The target is dUTPase from Limosilactobacillus equigenerosi.

Target sequence: MDITKMLQATIRLDRAQLEGYDVMVGPTARKMNTMMQLNINLATWAKMLGWGDLRPVDHHVTADEKLNQGIRVLYWALLFSAQQQWTHLVVMDDERMNKIKAAKPVARVDDQAKLYLVMQQFLASAYYNHRQSDFQHAYRLIWKVLWVDLGMRDEAITTAFENYIQVREQQIPQD

Starting minibinder: MNIGEGFIELVVKAENKEILKLVQKLEMQVNALREEYGVSPDDDDDDDDDDDDALDEVKKFFYKGYQKIQKLL

Computed backbone of the complex, before any changes:
Amino acid sequence: MDITKMLQATIRLDRAQLEGYDVMVGPTARKMNTMMQLNINLATWAKMLGWGDLRPVDHHVTADEKLNQGIRVLYWALLFSAQQQWTHLVVMDDERMNKIKAAKPVARVDDQAKLYLVMQQFLASAYYNHRQSDFQHAYRLIWKVLWVDLGMRDEAITTAFENYIQVREQQIPQD
Amino acid sequence: MNIGEGFIELVVKAENKEILKLVQKLEMQVNALREEYGVSPDDDDDDDDDDDDALDEVKKFFYKGYQKIQKLL
Repeated sequence: MDITKMLQATIRLDRAQLEGYDVMVGPTARKMNTMMQLNINLATWAKMLGWGDLRPVDHHVTADEKLNQGIRVLYWALLFSAQQQWTHLVVMDDERMNKIKAAKPVARVDDQAKLYLVMQQFLASAYYNHRQSDFQHAYRLIWKVLWVDLGMRDEAITTAFENYIQVREQQIPQD
Repeated sequence: MNIGEGFIELVVKAENKEILKLVQKLEMQVNALREEYGVSPDDDDDDDDDDDDALDEVKKFFYKGYQKIQKLL
């Protein structure tokens, strides 16, 4: 699995979309929009995971749908890192990745709610206060949810990310 | 040149992990310099900043590093 390739693919897709849709919004506004999209997609992911649902409700959300929503969250986080010049925070060595993979899953409703609120607090602090360590913590928690709470293997994550990029690229208007 | 656009170019064009490490080292150096001078990353969107010597110093430092890395691409 190569996070650098995911980061570079993220940047290529974003630049192709800026050109293909003739986006006339400047870098500061685009970065704000990126954090808004990261926020929205993280909330959507938590909902799909059943976090905050105090009653048992079966919406038939598949493992693949949960993975694909997590990929959207990862995409917006990678894009934000590039827009903020924090790409040095998103590349992880094997030691770091293994530490994240060894984390405990969250199964209790209160632990899930705490995790969600902590992730949102870190993202808000990263954006408003320019705190690199807070962004890095939120970013690593995205991977923890993918690897540990969803039990996804590196190959499944890589394939889903590549498919997401391909689908989004195919949607760009052609001139 | 906008510093952010320059970094985006360097990251996407980095052909191997060694070149990417140089780009990311430059990221850390530029971020540290911005903090030292009290310059926001958002300030480099401002096309009319003739009175901002601190931003100019950050841009000069960036361009030197940008040019060195671009030669490796």

Every structure and every verdict on binding here is a computed prediction, not a measurement.

Val12Ile with Ala14Val is evaluated for its effect on binding, and the predicted call is strongly unfavorable. In the starting design, binder Val12 rests against target Ile11 and Arg12, and the backbones of Val12 and Ala14 hydrogen-bond to target Arg12 and Gln8, respectively. Larger side chains may crowd this close approach, but the variant cannot be placed reliably. The starting design remains the incumbent.

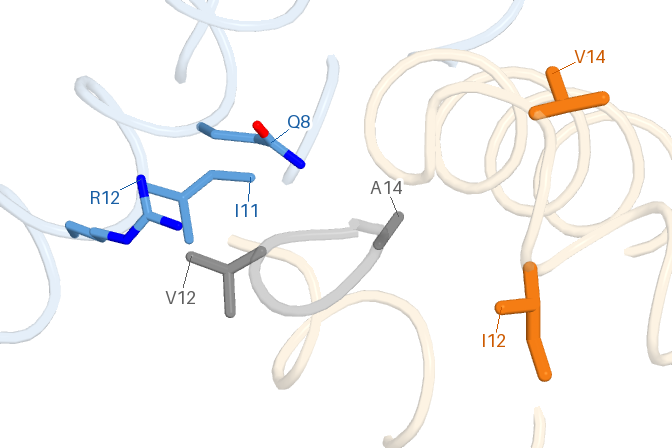
Val12Ile and Ala14Val laid onto the earlier pose, with old side chains gray, new ones orange, and target Gln8, Ile11 and Arg12 blue. Throughout, dashed lines are the polar contacts of just the one model drawn; the description keeps to bonds found in a majority of the models.

Think of Phe7Trp with Val12Ile as a large predicted downgrade. Binder Phe7 lies against target Gln85, and tryptophan would need more room there. Again no dependable binding arrangement emerges. Val12Ile is common to both rejected designs, which makes it suspect, though it is never tested alone.

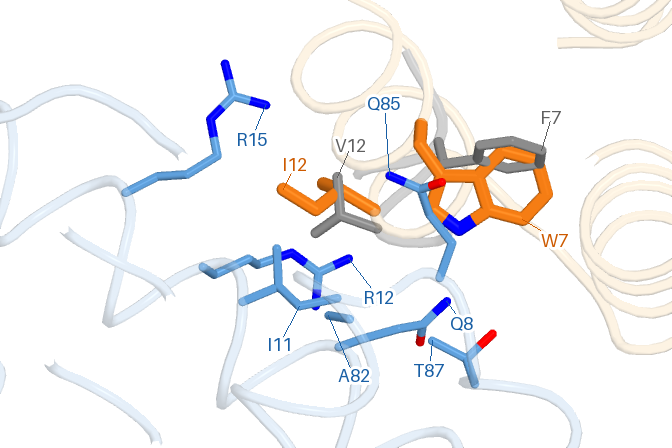
Val12Ile and Phe7Trp with target Ile11, Arg12 and Gln85.

Modelled engagement of the target by the Lys17Arg, Glu27Asp variant wanes sharply. Binder Lys17 has no lasting target contact, whereas Glu27, on the second helix, hydrogen-bonds to both the backbones and side chains of target Thr87 and His88. Aspartate keeps the charge but is one carbon shorter and may fall short of that network. The variant's position is uncertain, and the incumbent stays.

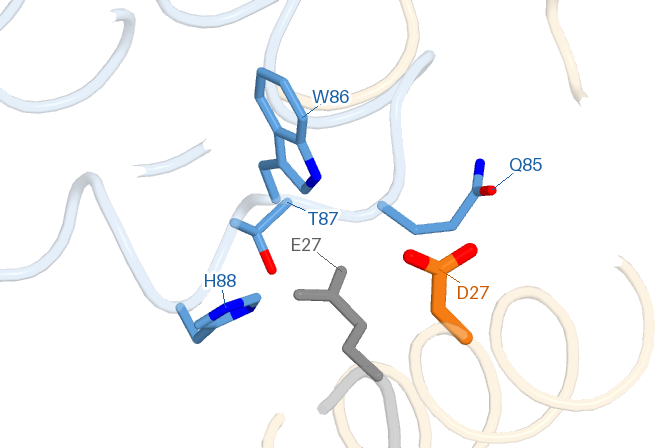
Glu27Asp laid onto the earlier pose, with target Gln85, Trp86, Thr87 and His88.

Put simply, Phe7Tyr with Pro41Ala is expected to make this binder stick much less tightly. Tyrosine adds a hydroxyl to the ring beside target Gln85, while alanine loosens a binder loop that only grazes target Lys31, Gln84 and Gln85. With no trustworthy placement, the contacts cannot explain the loss, and both mutations are dropped.

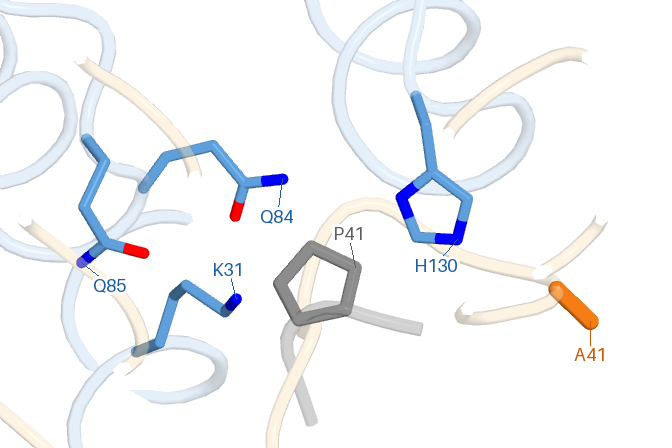
Pro41Ala laid onto the earlier pose, with target Lys31, Gln84 and Gln85.

Leu20Phe with Gln24Leu is evaluated next, and the predicted call is favorable. Binder Phe20 keeps leucine's contact with target Thr4 and also reaches Val91. Leu24 gives up glutamine's hydrogen bonds to target Thr87, but still lies against Thr87 and His88 and likewise reaches Val91. Covering this nonpolar surface plausibly outweighs the lost bonds. The pair becomes part of the incumbent.

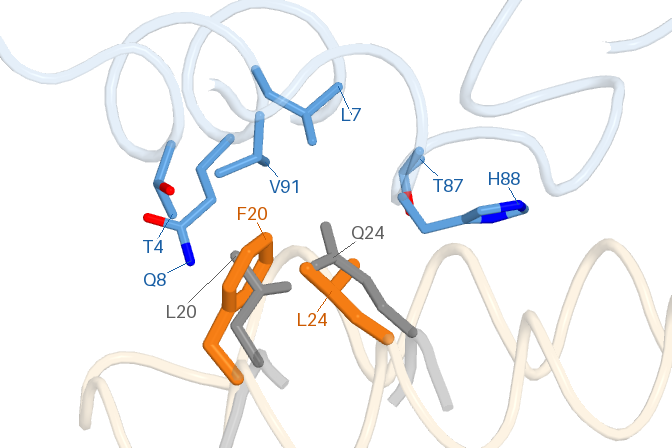
Gln24Leu and Leu20Phe with target Thr4, Thr87, His88 and Val91.

Think of Val12Pro with Leu24Glu as a steep downgrade to predicted binding. Proline can distort the binder's first helix where it meets target Ile11 and Arg12, and glutamate puts a charge where leucine covers target Thr87, His88 and Val91. Either could be responsible, as the variant has no credible docked position. Neither is kept.

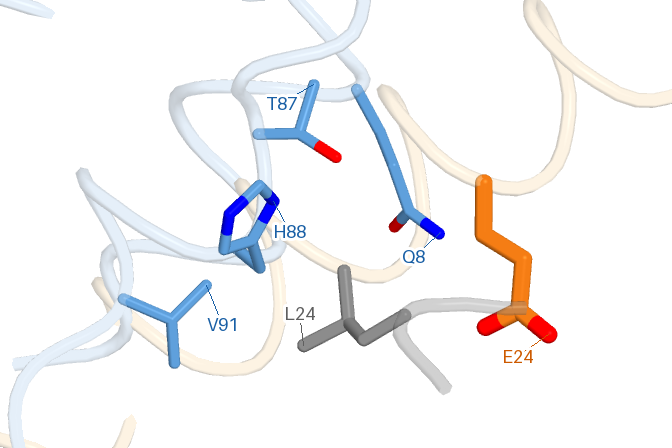
Leu24Glu laid onto the earlier pose, with target Thr87, His88 and Val91.

Computed engagement by the Ile8Gln, Asp45Asn, Leu55Ile, Asp56Val variant intensifies. Binder Ile8 only brushes target Ile11, Arg15 and Ala82, while Gln8 settles against Ile11. Asn45 exchanges aspartate's hydrogen bond to target Thr28 for contact with Pro27. Positions 55 and 56, on the third helix, make no sustained target contact. Trimming the charge of a very acidic stretch might help, but these modest changes single out no cause. All four carry forward.

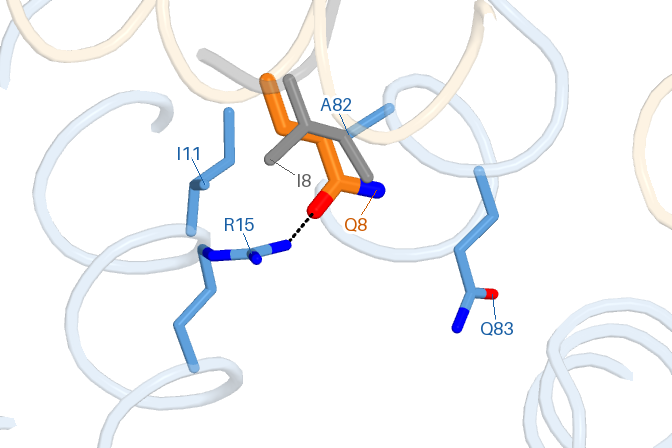
Ile8Gln with target Ile11, Arg15, Ala82 and Gln83.

Put simply, combining Gln8Leu, Val11Leu, Glu27Tyr and Met28Gln is predicted to make the binder stick far less tightly. Binder Gln8 and Val11 both meet target Ile11, Val11 also meets Leu7, and Met28 leans on His88. Tyrosine is unlikely to reproduce the hydrogen bonds from binder Glu27 to target Thr87 and His88, a reasonable but unisolated explanation. The variant cannot be positioned with confidence, and the incumbent holds.

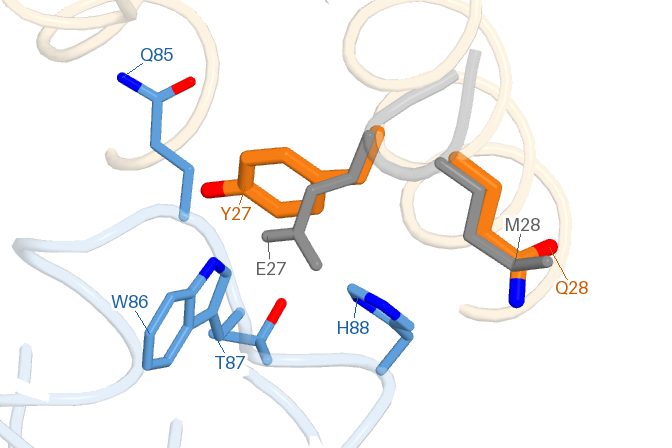
Glu27Tyr and Met28Gln with target Gln85, Trp86, Thr87 and His88.

Gln8Tyr with Ala14Leu is evaluated, and the computed call is strongly unfavorable. Binder Tyr8 extends beyond target Ile11 to Arg15, Ala82 and Gln83 and hydrogen-bonds to Asp14, while binder Leu14 retains the backbone bond to target Gln8. These contacts do not explain the drop, and they show that touching more of the target need not improve a design. Both mutations are discarded.

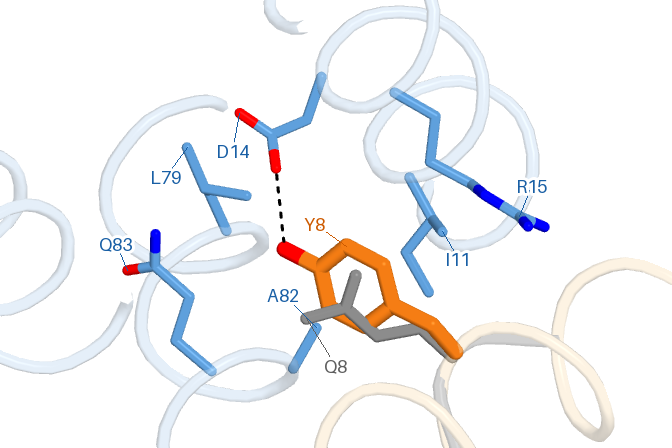
Gln8Tyr with target Ile11, Asp14, Arg15, Ala82 and Gln83.

Think of Leu24Phe with Ala54Lys as a predicted upgrade. In the incumbent, binder Leu24 contacts target Thr87 and His88, and the larger Phe24 takes in Val91 as well. Binder Phe20 shifts from Val91 to target Gln8, which also gains a hydrogen bond to the backbone of binder Val12. The ring probably fills this patch better, though an indirect effect of Lys54, which has no regular target contact, is possible. This design is the new incumbent.

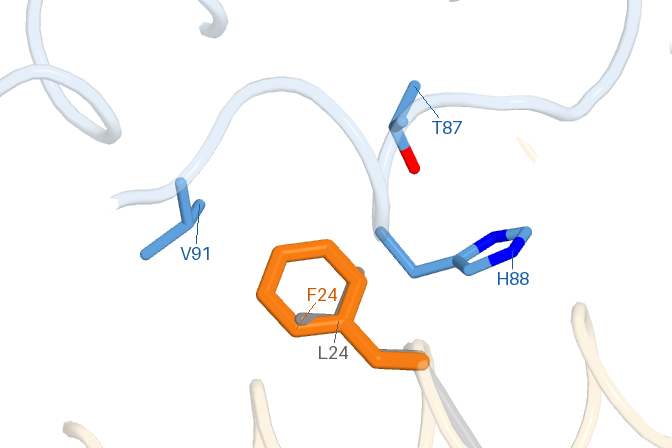
Leu24Phe with target Thr87, His88 and Val91.

Predicted engagement by the Phe7Leu, Val11Ile, Phe20Trp, Asp42His variant wanes. Binder Leu7 still meets target Gln85, Ile11 adds target Thr87, and Trp20 adds target Asp2. However, His42 forfeits aspartate's salt bridge to target Lys31 and its contact with Thr28. Binder Asn45, which hydrogen-bonds to Thr28 in the incumbent, lets go too. Releasing this loop may cost more than the added bulk returns. The incumbent is retained.

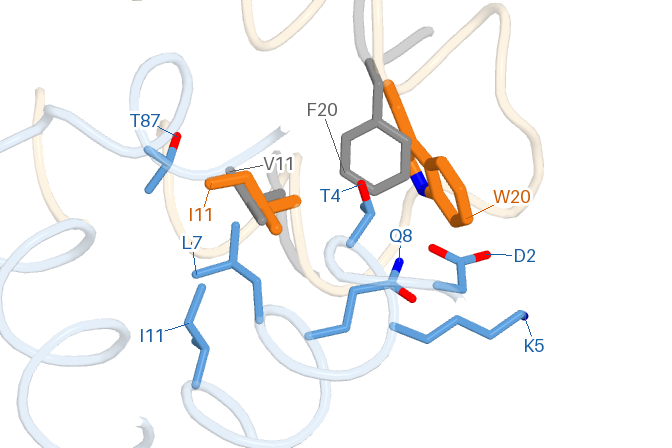
Val11Ile and Phe20Trp with target Asp2, Thr4, Leu7, Gln8, Ile11 and Thr87.

Put simply, Asn31Gln with Pro41Gln is expected to leave the binder sticking about as before. Binder Gln31 loses asparagine's hydrogen bond to the backbone of target Gln85 and touches Gln132 instead. Gln41 turns a glancing contact into hydrogen bonds with target Gln84 and the Gln83 backbone, while binder Asn45 loses its bond to target Thr28. Gains and losses appear to cancel, so the incumbent stays.

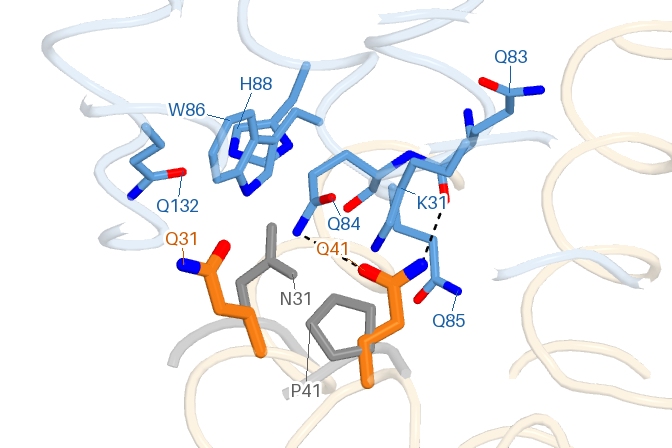
Pro41Gln and Asn31Gln with target Gln83, Gln84, Gln85 and Gln132.

The set Glu5Asp, Gln8Arg, Phe20His and Arg34Glu is evaluated, and the predicted call is unfavorable. Binder Asp5 loses a faint contact with target Arg15, and Arg8 adds a hydrogen bond to the target Ala82 backbone. His20 replaces ring packing against target Gln8 with a hydrogen bond, and Glu34 loses arginine's bond to target Gln85. Binder Val12 and Asn45 also lose their bonds to target Gln8 and Thr28. The new polar contacts seem insufficient compensation, and nothing is adopted.

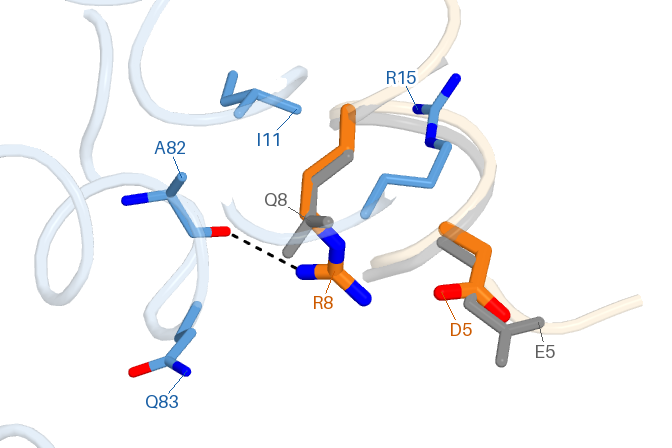
Gln8Arg and Glu5Asp with target Ile11, Arg15, Ala82 and Gln83.

Think of Phe24Leu with Tyr37Leu as a downgrade to modelled binding. Binder position 37 has no stable target contact either way. Leu24 touches the same target residues as Phe24, but binder Phe20 slips from target Gln8 back to Val91, the Val12 backbone bond to Gln8 disappears, and binder Glu27 packs less against target His88. This reversal suggests that Phe24 helps seat its neighbors, and it stays in the incumbent.

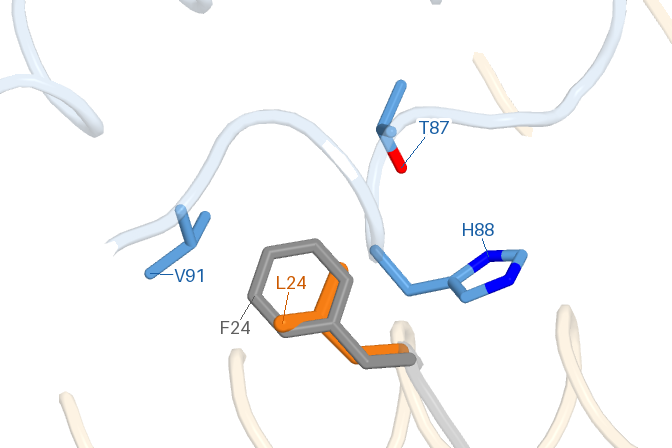
Phe24Leu with target Thr87, His88 and Val91.

Computed engagement by the Phe20Tyr, Asn31Leu variant wanes. Binder Tyr20 keeps its contacts with target Thr4 and Gln8 and adds a hydrogen bond to Gln8, but the binder Val12 backbone loses its own bond to that residue. Leu31 touches target Trp86 and cannot make asparagine's bond to the Gln85 backbone. Either exchange could account for the decline, and the incumbent is unchanged.

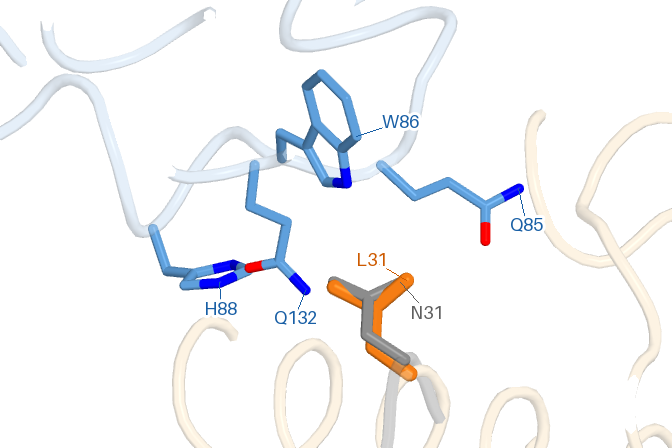
Asn31Leu with target Gln85, Trp86, His88 and Gln132.

The best design overall carries Ile8Gln, Leu20Phe, Gln24Phe, Asp45Asn, Ala54Lys, Leu55Ile and Asp56Val. It is predicted to bind far better than the start, with a confidently modelled interface.

Final sequence: MNIGEGFQELVVKAENKEIFKLVFKLEMQVNALREEYGVSPDDDNDDDDDDDDKIVEVKKFFYKGYQKIQKLL

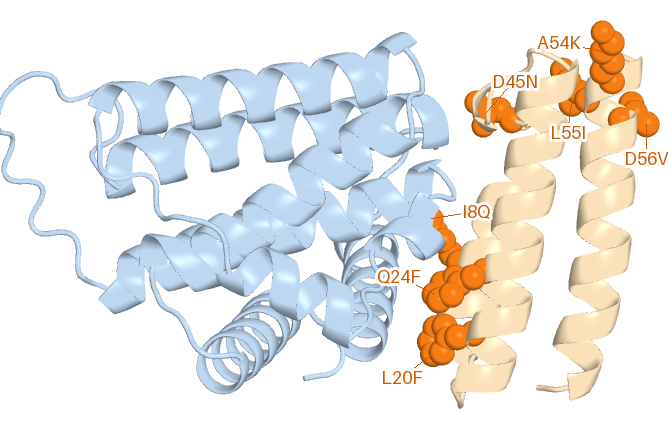
The final complex, with the target pale blue, the binder pale orange, and side chains that differ from the start as orange spheres.

Against this target, the predictions favor phenylalanines at binder positions 20 and 24, the first covering target Thr4 and Gln8, the second Thr87, His88 and Val91. They favor a full-length glutamate at 27, hydrogen-bonding to target Thr87 and His88, with Met28 alongside. On the binder's first helix and the adjoining loop, they favor compact Val11, Val12 and Ala14, whose backbones bond to target Gln8 and, for Val12, Arg12, together with glutamine at 8 beside target Ile11. Binder Phe7, Asn31 and Arg34 gather around target Gln85, while Asp42 and Asn45 tie the acidic loop to target Lys31 and Thr28.

Because mutations come in groups, the cautions are provisional. The predictions argue against enlarging binder positions 12 and 14, placing proline at 12, shortening or replacing Glu27, putting a charge at 24, swapping Phe20 for other aromatics, or giving up the Asp42 salt bridge. Extra contacts bring no predicted benefit in the designs that lose existing hydrogen bonds to gain them.